Interviewer: A phenylalanine on one of the target's helices lies among the hydrophobic residues of this site. The target is a bacterial type I restriction enzyme R protein N-terminal domain-containing protein.

Its sequence is: MLQRLEATLEGIVRDLVGRILLESIVENALNKRGINFERESEYTSLPGVVYNFRADFVIPDSNNTLAFIEVRKSSSRHASLYAKDKMFSAINWKGYNSNLLGVLVVDGEWTGQTLRVMANVFDYVVPIERINDLADTLYAYLYGDRSKLKWLIKFSINPIN

The starting minibinder is: RQLYMAAFEDDDNIILLPVLDKDTGDRVEVRVQLSDSPTATDTETFTYDGETYTIEASRDIDGNISTYVAKLYDPDGNLLVTSTRIKEER

Structure prediction before any mutation:
């Protein structure tokens, strides 16, 4: 039905606008803290085990990446399927470079179970309201005493010839 | 055909293992149930494209460090992929 198509399109547009706003909030927090980064549109790829896709942010840049940030808003019961795709993306990058710090910034409706699963892969799962705390943590990781980090989740994915 | 696999834990002592066929983009979700023991290993099989594959998944918890290892075997028993996840918890 045409009305269902229009509702689907409205949902897609709403999610896109919400993501753009979240990305702007993240960018502002990184800039305010003096953290160098590249946005998705500013670099070619981030190497992975399977795919060389792009993360929303790479830090400090795509040539010498120490951290990546994914930003997501969820407003639906399908968050578990979406979460599995994002977990695979993070594993793909961290499996290639086991020293990458992975950050997921979330807003919207996420179940506690989904967030716990995401925390098995991302080093930090942070609500957008706590973005300044995240920026402080990233600054300490990048430019400060890295012994203050409590952990880094390491993946190693080794295909056999 | 290039099959890849990642390993991570969920809340039920079940290791979730998304397996990806890089050539087709197909994904198969495999779950391996482990015992409550801090050192545990078990296997599961799954069928993909008419063939049976085997995953062996293990967990080793030593204090606040958890290590998960998953190994994917083809139908002939050859190892295709080893995936390891190490996390230190607080």
């Amino acid at each position: 039905m045409l009305q269902r198509l229009e509702a689907t399109l409205e949902g897609i547009v709403r999610d896109l606008v919400g993501r753009i706003l979240l990305e702007s909030i993240v960018e502002n927090a990184l800039n305010k803290r003096g953290i160098n980064f590249e946005r998705e549109s500013e670099y070619t790829s981030l190497p992975g085990v399977v795919y060389n896709f792009r993360a929303d942010f790479v830090i400090p840049d795509s040539n010498n990446t120490l951290a990546f940030i994914e930003v997501r808003k969820s407003s639906s019961r399908h968050a578990s399927l979406y979460a599995k795709d994002k977990m695979f993306s993070a594993i793909n990058w961290k499996g290639y470079n086991s020293n990458l710090l992975g950050v997921l910034v979330v807003d919207g409706e996420w179940t506690g179970q989904t967030l716990r699963v995401m925390a098995n892969v991302f080093d930090y799962v942070v609500p957008i309201e706590r973005i300044n705390d995240l920026a402080d943590t990233l600054y300490a990781y990048l430019y400060g005493d890295r012994s203050k980090l409590k952990w880094l989740i390491k993946f190693s994915i080794n295909p056999i010839n | 055909r290039q099959l890849y696999m990642a390993a991570f834990e969920d809340d039920d002592n079940i290791i979730l293992l998304p397996v990806l066929d890089k050539d087709t983009g197909d994904r198969v979700e495999v779950r391996v149930q482990l015992s409550d023991s801090p050192t545990a290993t078990d296997t599961e099989t799954f069928t993909y494209d008419g063939e049976t594959y085997t995953i062996e998944a293990s967990r080793d918890i030593d204090g606040n460090i958890s290590t998960y290892v998953a190994k994917l075997y083809d139908p002939d028993g050859n190892l295709l992929v080893t995936s390891t996840r190490i996390k230190e918890e607080r």

How do they meet?

Designer: That residue is the target's Phe88, which the binder's sheet covers along with Ile91. The binder's last strand pairs with the target's strand around Lys154 to Asn158. Every structure and outcome here is computed, and none is measured.

Interviewer: Take glutamine in place of Glu9 and threonine in place of Leu80 on the binder. The old residues make backbone hydrogen bonds to the target's Asn120 and Ile160, respectively. Would that make the binder better?

Designer: Probably, yes, and this becomes the working design. Both bonds persist, and the binder's Glu88 gains a backbone bond with the target's Leu152. Longer strand pairing may explain the gain.

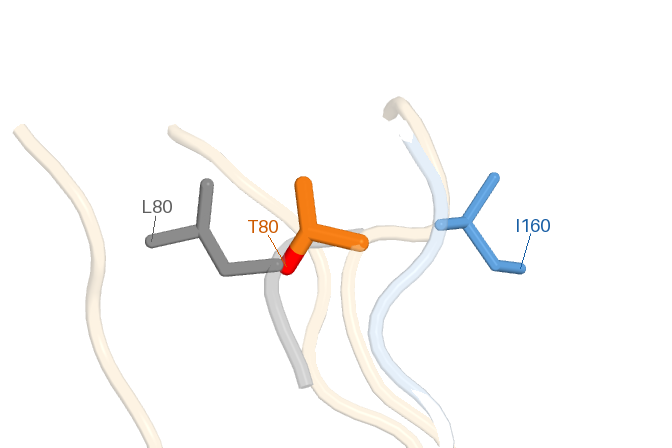
Threonine in place of Leu80 near Ile160, with old side chains gray, new ones orange and target residues blue. Only one of the repeated predictions is pictured each time, with dashes for its possible hydrogen bonds; some don't hold up in repeat predictions, and the text doesn't count them.

Interviewer: Next come glutamine in place of Glu29, which grazes the target's Lys84, and serine in place of Leu79, which rests on its Ile160. Do they impair binding?

Designer: Yes, severely in the prediction. No reliable pose emerges. Losing either a complementary charge or a hydrophobic contact could be responsible.

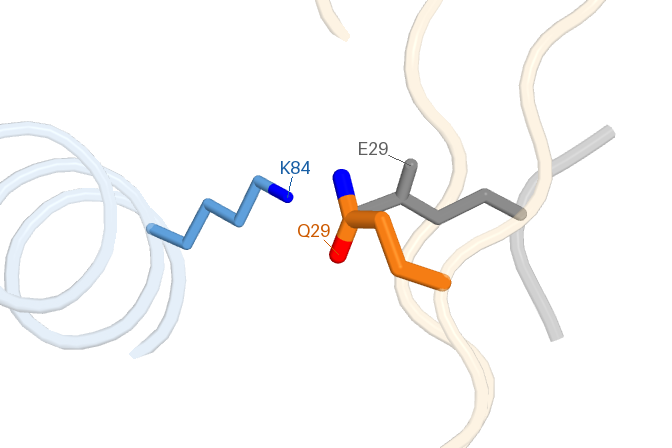
Glutamine in place of Glu29, with the target's Lys84.

Interviewer: Consider isoleucine in place of Leu20, leucine in place of Ser83 and threonine in place of Ile86. On the target, Leu20 touches Val50 and Phe88, Ser83 skims Ser156 and Ile157, and Ile86 pairs with Lys154's backbone. Assess whether this damages binding.

Designer: It does; predicted binding suffers. Leu83 reaches the target's Ile157, but Ile20 loses Val50, and the binder's Gln9 loses its bond to Asn120. Isoleucine's earlier branching may fit less well.

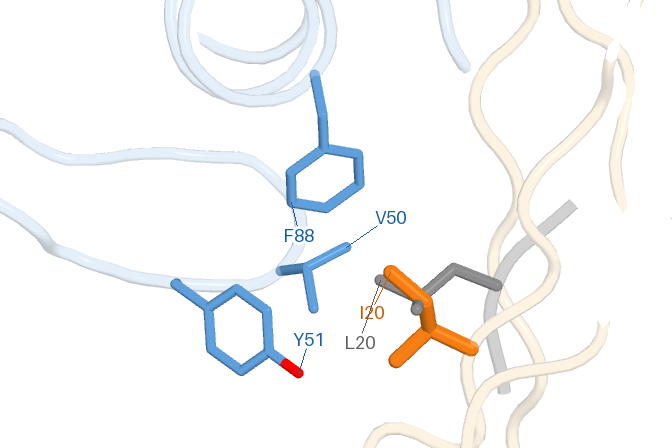
Isoleucine in place of Leu20, with the target's Val50, Tyr51 and Phe88.

Interviewer: Would isoleucine in place of Gln9, alanine in place of Thr84 and histidine in place of Glu88 help? The old residues make backbone bonds with the target's Asn120, Ser156 and Leu152, respectively.

Designer: Probably not; it looks far worse, with no dependable pose. Alanine favors strands less than threonine does, which might loosen the pairing.

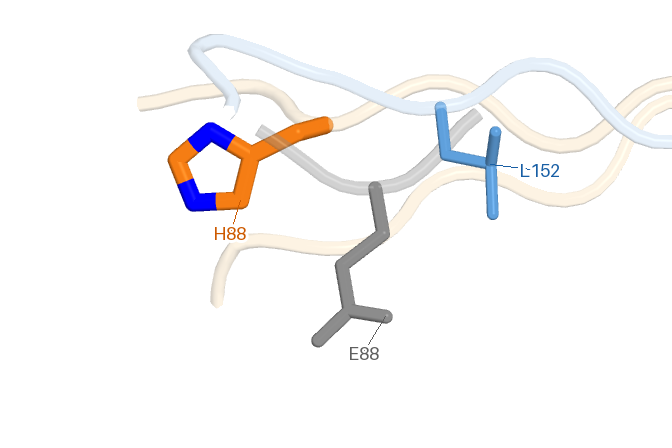
Histidine in place of Glu88 near the target's Leu152, with the variant overlaid on the earlier pose.

Interviewer: Now take threonine in place of both Lys22 and Ile86, and arginine in place of Lys87. Lys22 touches the target's Val50, Ile86 pairs with Lys154, and Lys87 lies against Trp151 and Ile153. Is binding impaired?

Designer: Yes, the prediction is worse. All those contacts survive, so they don't explain the decline.

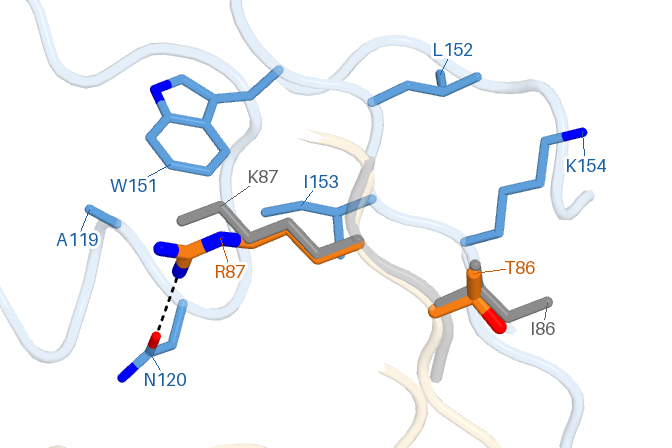
Arginine in place of Lys87 and threonine in place of Ile86, with target residues including Trp151, Ile153 and Lys154.

Interviewer: Assess methionine in place of Lys87, which touches the target's Trp151 and Ile153, with aspartate in place of Glu89, which brushes Lys150 and Trp151. Is there damage?

Designer: There is; modelled binding suffers. Met87 keeps only Ile153, and the shorter Asp89 makes no lasting contact. Leaving the target's Trp151 uncovered may be the cost.

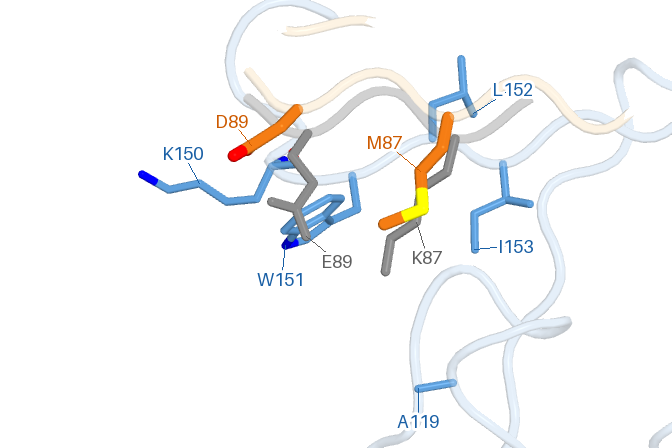
Methionine in place of Lys87 and aspartate in place of Glu89, near the target's Lys150, Trp151 and Ile153.

Interviewer: Would tryptophan in place of Arg27 and tyrosine in place of Thr84 improve things? Arg27 leans on the target's Phe88, and Thr84 pairs with Ser156.

Designer: Probably not; it looks much worse, and the pose is uncertain. Arginine can lay its charge against an aromatic ring, and tryptophan may be a poor substitute. This variant also gives up a strand-favoring threonine.

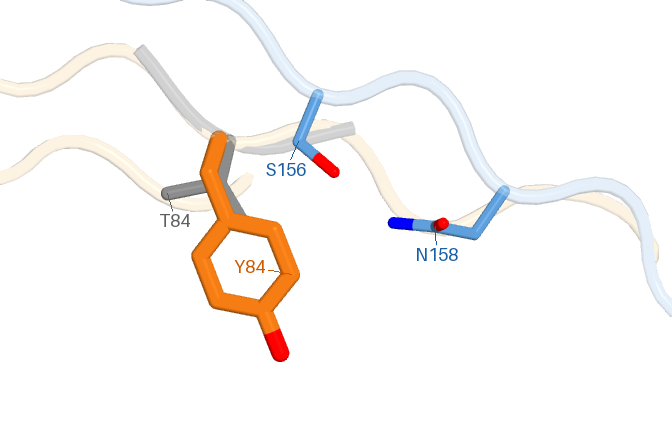
Tyrosine in place of Thr84, with the target's Ser156 and Asn158.

Interviewer: Try threonine in place of Leu79, histidine in place of Thr82 and tyrosine in place of Arg85. Leu79 touches the target's Ile160, Thr82 pairs with Asn158, and Arg85 bonds to Asn120's backbone while contacting Ile153 and Phe155. Does this impair binding?

Designer: Yes, a large loss is predicted, with no trustworthy pose. Three contacts along the pairing edge change together, so I can't single one out.

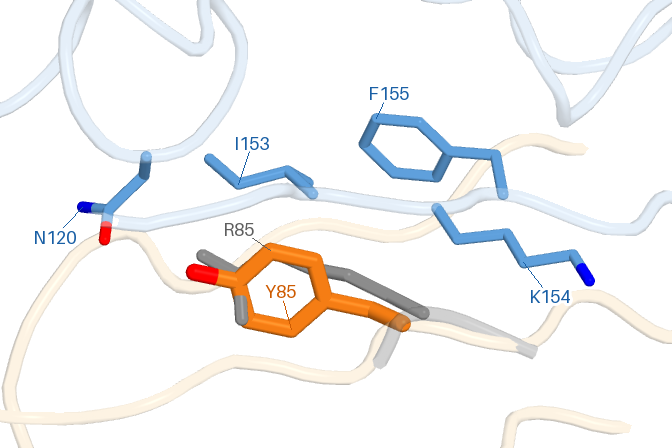
Tyrosine in place of Arg85 near the target's Asn120, Ile153 and Phe155, with the variant overlaid on the earlier pose.

Interviewer: Assess aspartate in place of Glu29, histidine in place of Thr80 and methionine in place of Glu89. Thr80 pairs with the target's Ile160; the glutamates lightly touch Lys84 and the Lys150–Trp151 loop, respectively. Does binding suffer?

Designer: It is expected to. His80 keeps the pairing and Met89 settles on Trp151, but Asp29 falls short of Lys84. The binder's Arg27 also leaves Phe88, and its Glu88 unpairs from Leu152, losses that may outweigh the added packing.

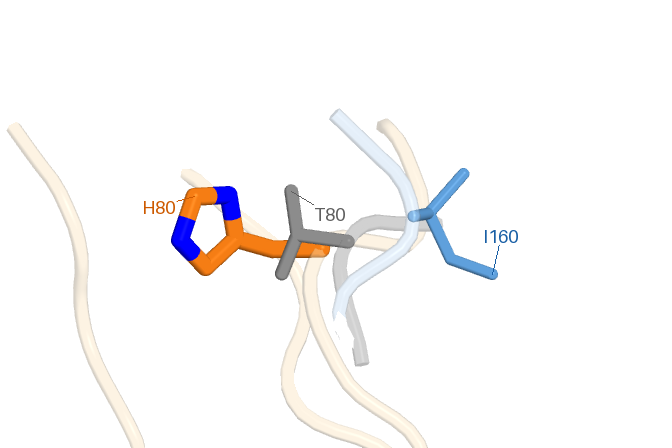
Histidine in place of Thr80, with the target's Ile160.

Interviewer: Would leucine in place of Met5, which grazes the target's Ile157, and tryptophan in place of Ile86, paired with Lys154, be better?

Designer: Probably not; it looks unchanged, so the working design stays. Trp86 spreads over the target's Lys154, Phe155 and Ser156, but the bond to Leu152 disappears. These effects may cancel.

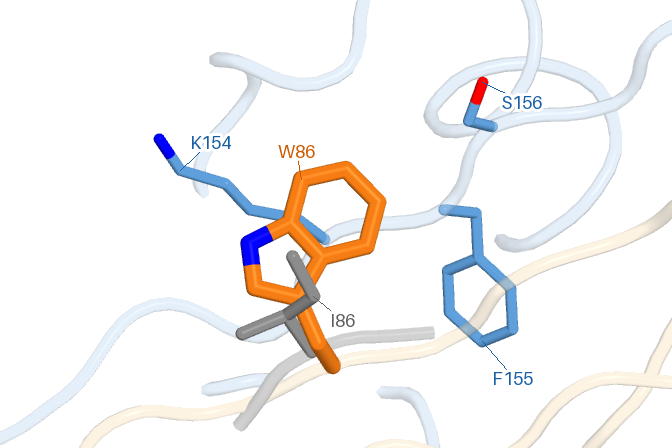
Tryptophan in place of Ile86, with the target's Lys154, Phe155 and Ser156.

Interviewer: Take methionine in place of both Arg27 and Leu79, and histidine in place of Glu89. These touch the target's Phe88, Ile160 and, faintly, Lys150 and Trp151. Is binding impaired?

Designer: Yes, badly in the model, which finds no convincing pose. Methionine is hydrophobic, but may reproduce neither arginine's charged contact nor leucine's shape.

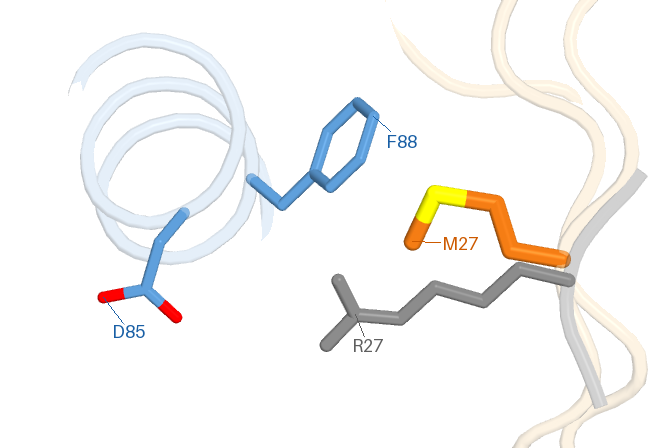
Methionine in place of Arg27, with the target's Asp85 and Phe88.

Interviewer: Assess phenylalanine in place of Ala6, isoleucine in place of Thr80 and glutamine in place of Arg85. Ala6 touches the target's Ile91, Thr80 pairs with Ile160, and Arg85 contacts Asn120, Ile153 and Phe155. Do they damage binding?

Designer: They don't; predicted binding improves greatly, making this the working design. Phe6 reaches the target's Val50, Phe88, Ile91, Asn92 and Ile157. Gln85 keeps the bond to Asn120, and the binder's Lys87 adds another. The ring plausibly fills a hydrophobic hollow that alanine leaves empty, though all three replacements may contribute.

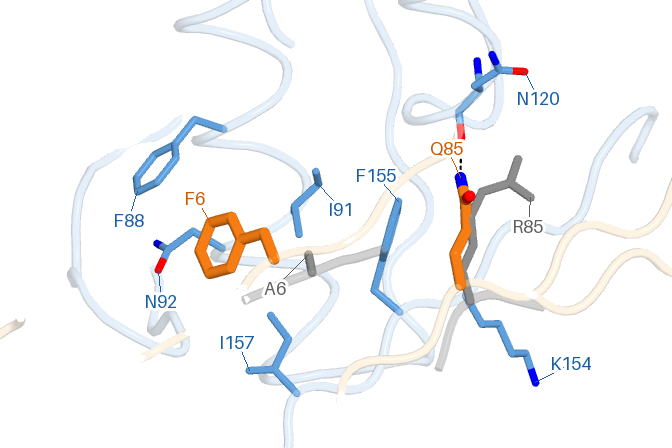
Phenylalanine in place of Ala6 and glutamine in place of Arg85, with target residues including Phe88, Ile91, Asn120 and Phe155.

Interviewer: Would tyrosine in place of Phe8, alanine in place of Ser83 and threonine in place of Ile86 help? Phe8 contacts the target's Met87, Ile91, Val121 and Phe155; Ser83 skims Ser156 and Ile157; Ile86 pairs with Lys154.

Designer: Probably, yes, and all three are carried forward. Tyr8 keeps those contacts except Phe155, and the binder's Lys22 gains a bond to the target's Val50 backbone, which may help. Thr86 also appears in two poorer variants, so its own contribution is unclear.

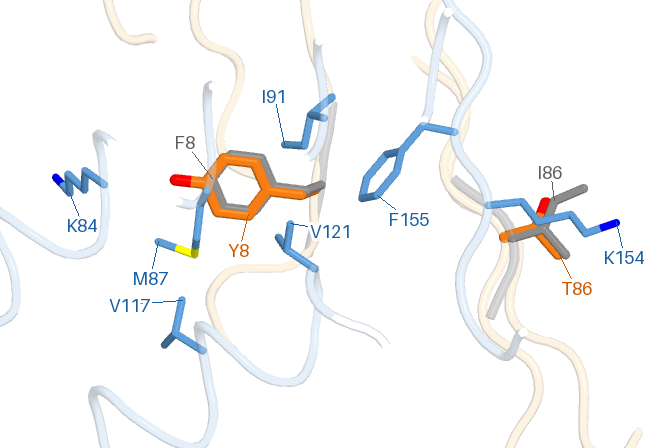
Tyrosine in place of Phe8 and threonine in place of Ile86, with target residues including Met87, Ile91, Val121 and Lys154.

Interviewer: Now take phenylalanine in place of Tyr8, valine in place of Pro18 and tyrosine in place of Ala83. Tyr8 touches the target's Met87, Ile91 and Val121, Pro18 has no stable partner, and Ala83 grazes Ser156 and Ile157. Do they impair binding?

Designer: Yes, the predicted drop is large. Tyr83 meets the target's Phe155 and Ile157, while Phe8 trades Val121 for Phe88. The binder's Gln9 leaves Asn120, and Glu29 loses its salt bridge with Lys84. Earlier working designs accommodate Phe8, so I suspect the bulk at 83 or the missing proline.

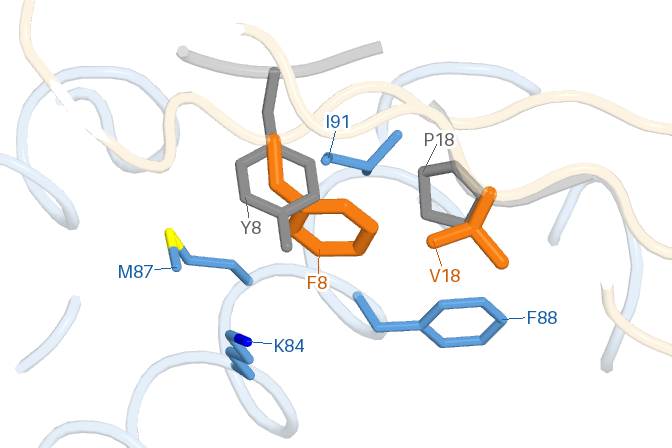
Phenylalanine in place of Tyr8 and valine in place of Pro18, with the target's Lys84, Met87, Phe88 and Ile91 and the old binder overlaid on the new pose.

Interviewer: Assess methionine in place of Phe6, glutamate in place of Gln9 and leucine in place of Arg90. Phe6 occupies the target's hollow by Ile91, Gln9 bonds to and rests on Asn120, and Arg90 touches Lys150. Is there damage?

Designer: There is; modelled binding suffers greatly. Met6 misses the target's Val50 and Ile157, and Glu9 keeps only its backbone bond. Leu90 adds contact with Leu149 and pairs with Lys150, but that seemingly cannot make up for the lost ring.

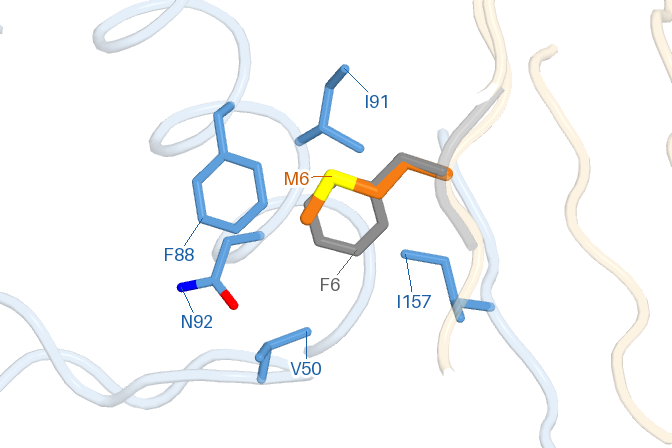
Methionine in place of Phe6, with the target's Val50, Phe88, Ile91, Asn92 and Ile157.

Interviewer: Would methionine in place of Leu20, valine in place of Leu79 and aspartate in place of Thr86 be better? Leu20 touches the target's Val50 and Tyr51, Leu79 touches Ile160, and Thr86 pairs with Lys154.

Designer: Probably not; it looks far worse. Met20 shifts to the target's Phe88, Val79 scarcely reaches Ile160, and the binder's Lys22 loses its bond to Val50. Asp86 still pairs, but aspartate generally suits strands poorly. Both edges of the site may loosen.

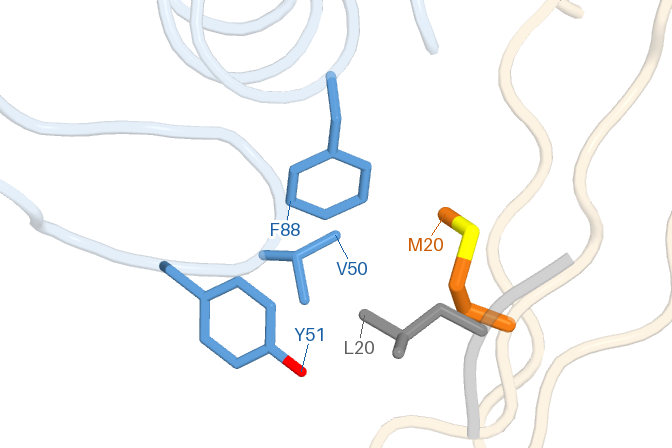
Methionine in place of Leu20, with the target's Val50, Tyr51 and Phe88.

Interviewer: Which design is best overall?

Designer: The one carrying Phe6, Tyr8, Gln9, Ile80, Ala83, Gln85 and Thr86. It has a confident modelled interface and is predicted to be far better than the start.

Its sequence is: RQLYMFAYQDDDNIILLPVLDKDTGDRVEVRVQLSDSPTATDTETFTYDGETYTIEASRDIDGNISTYVAKLYDPDGNLIVTATQTKEER

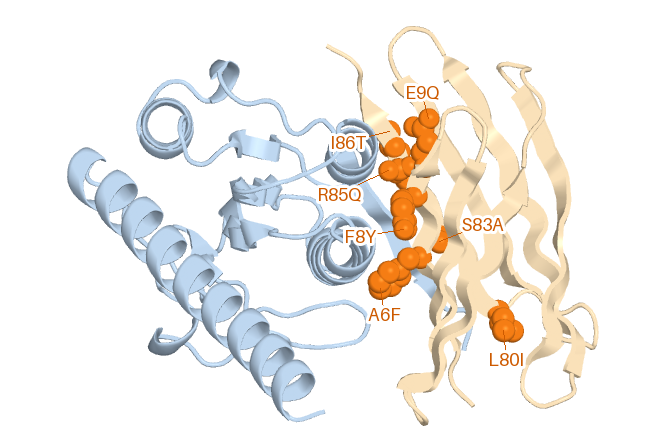
The final complex, with the target pale blue, the binder pale orange and side chains differing from the start as orange spheres.

Interviewer: What does this target want from a binder?

Designer: The predictions favor aromatic rings at binder positions 6 and 8, covering the target's hydrophobic patch around Met87, Phe88 and Ile91. They favor a strand paired from the target's Leu152 to Ile160, with threonines at binder positions 82 and 84 and a small residue at 83. Polar residues at 9, 85 and 87 engage the target's Asn120.

Around that core, they favor keeping the binder's Leu20 and Lys22 on Val50, Arg27 on Phe88, Glu29 by Lys84, and Leu79 on Ile160. Replacing those, or the two threonines, always accompanies a poorer prediction, although never as a lone change. Avoid giving up these contacts for extra packing at the binder's tail.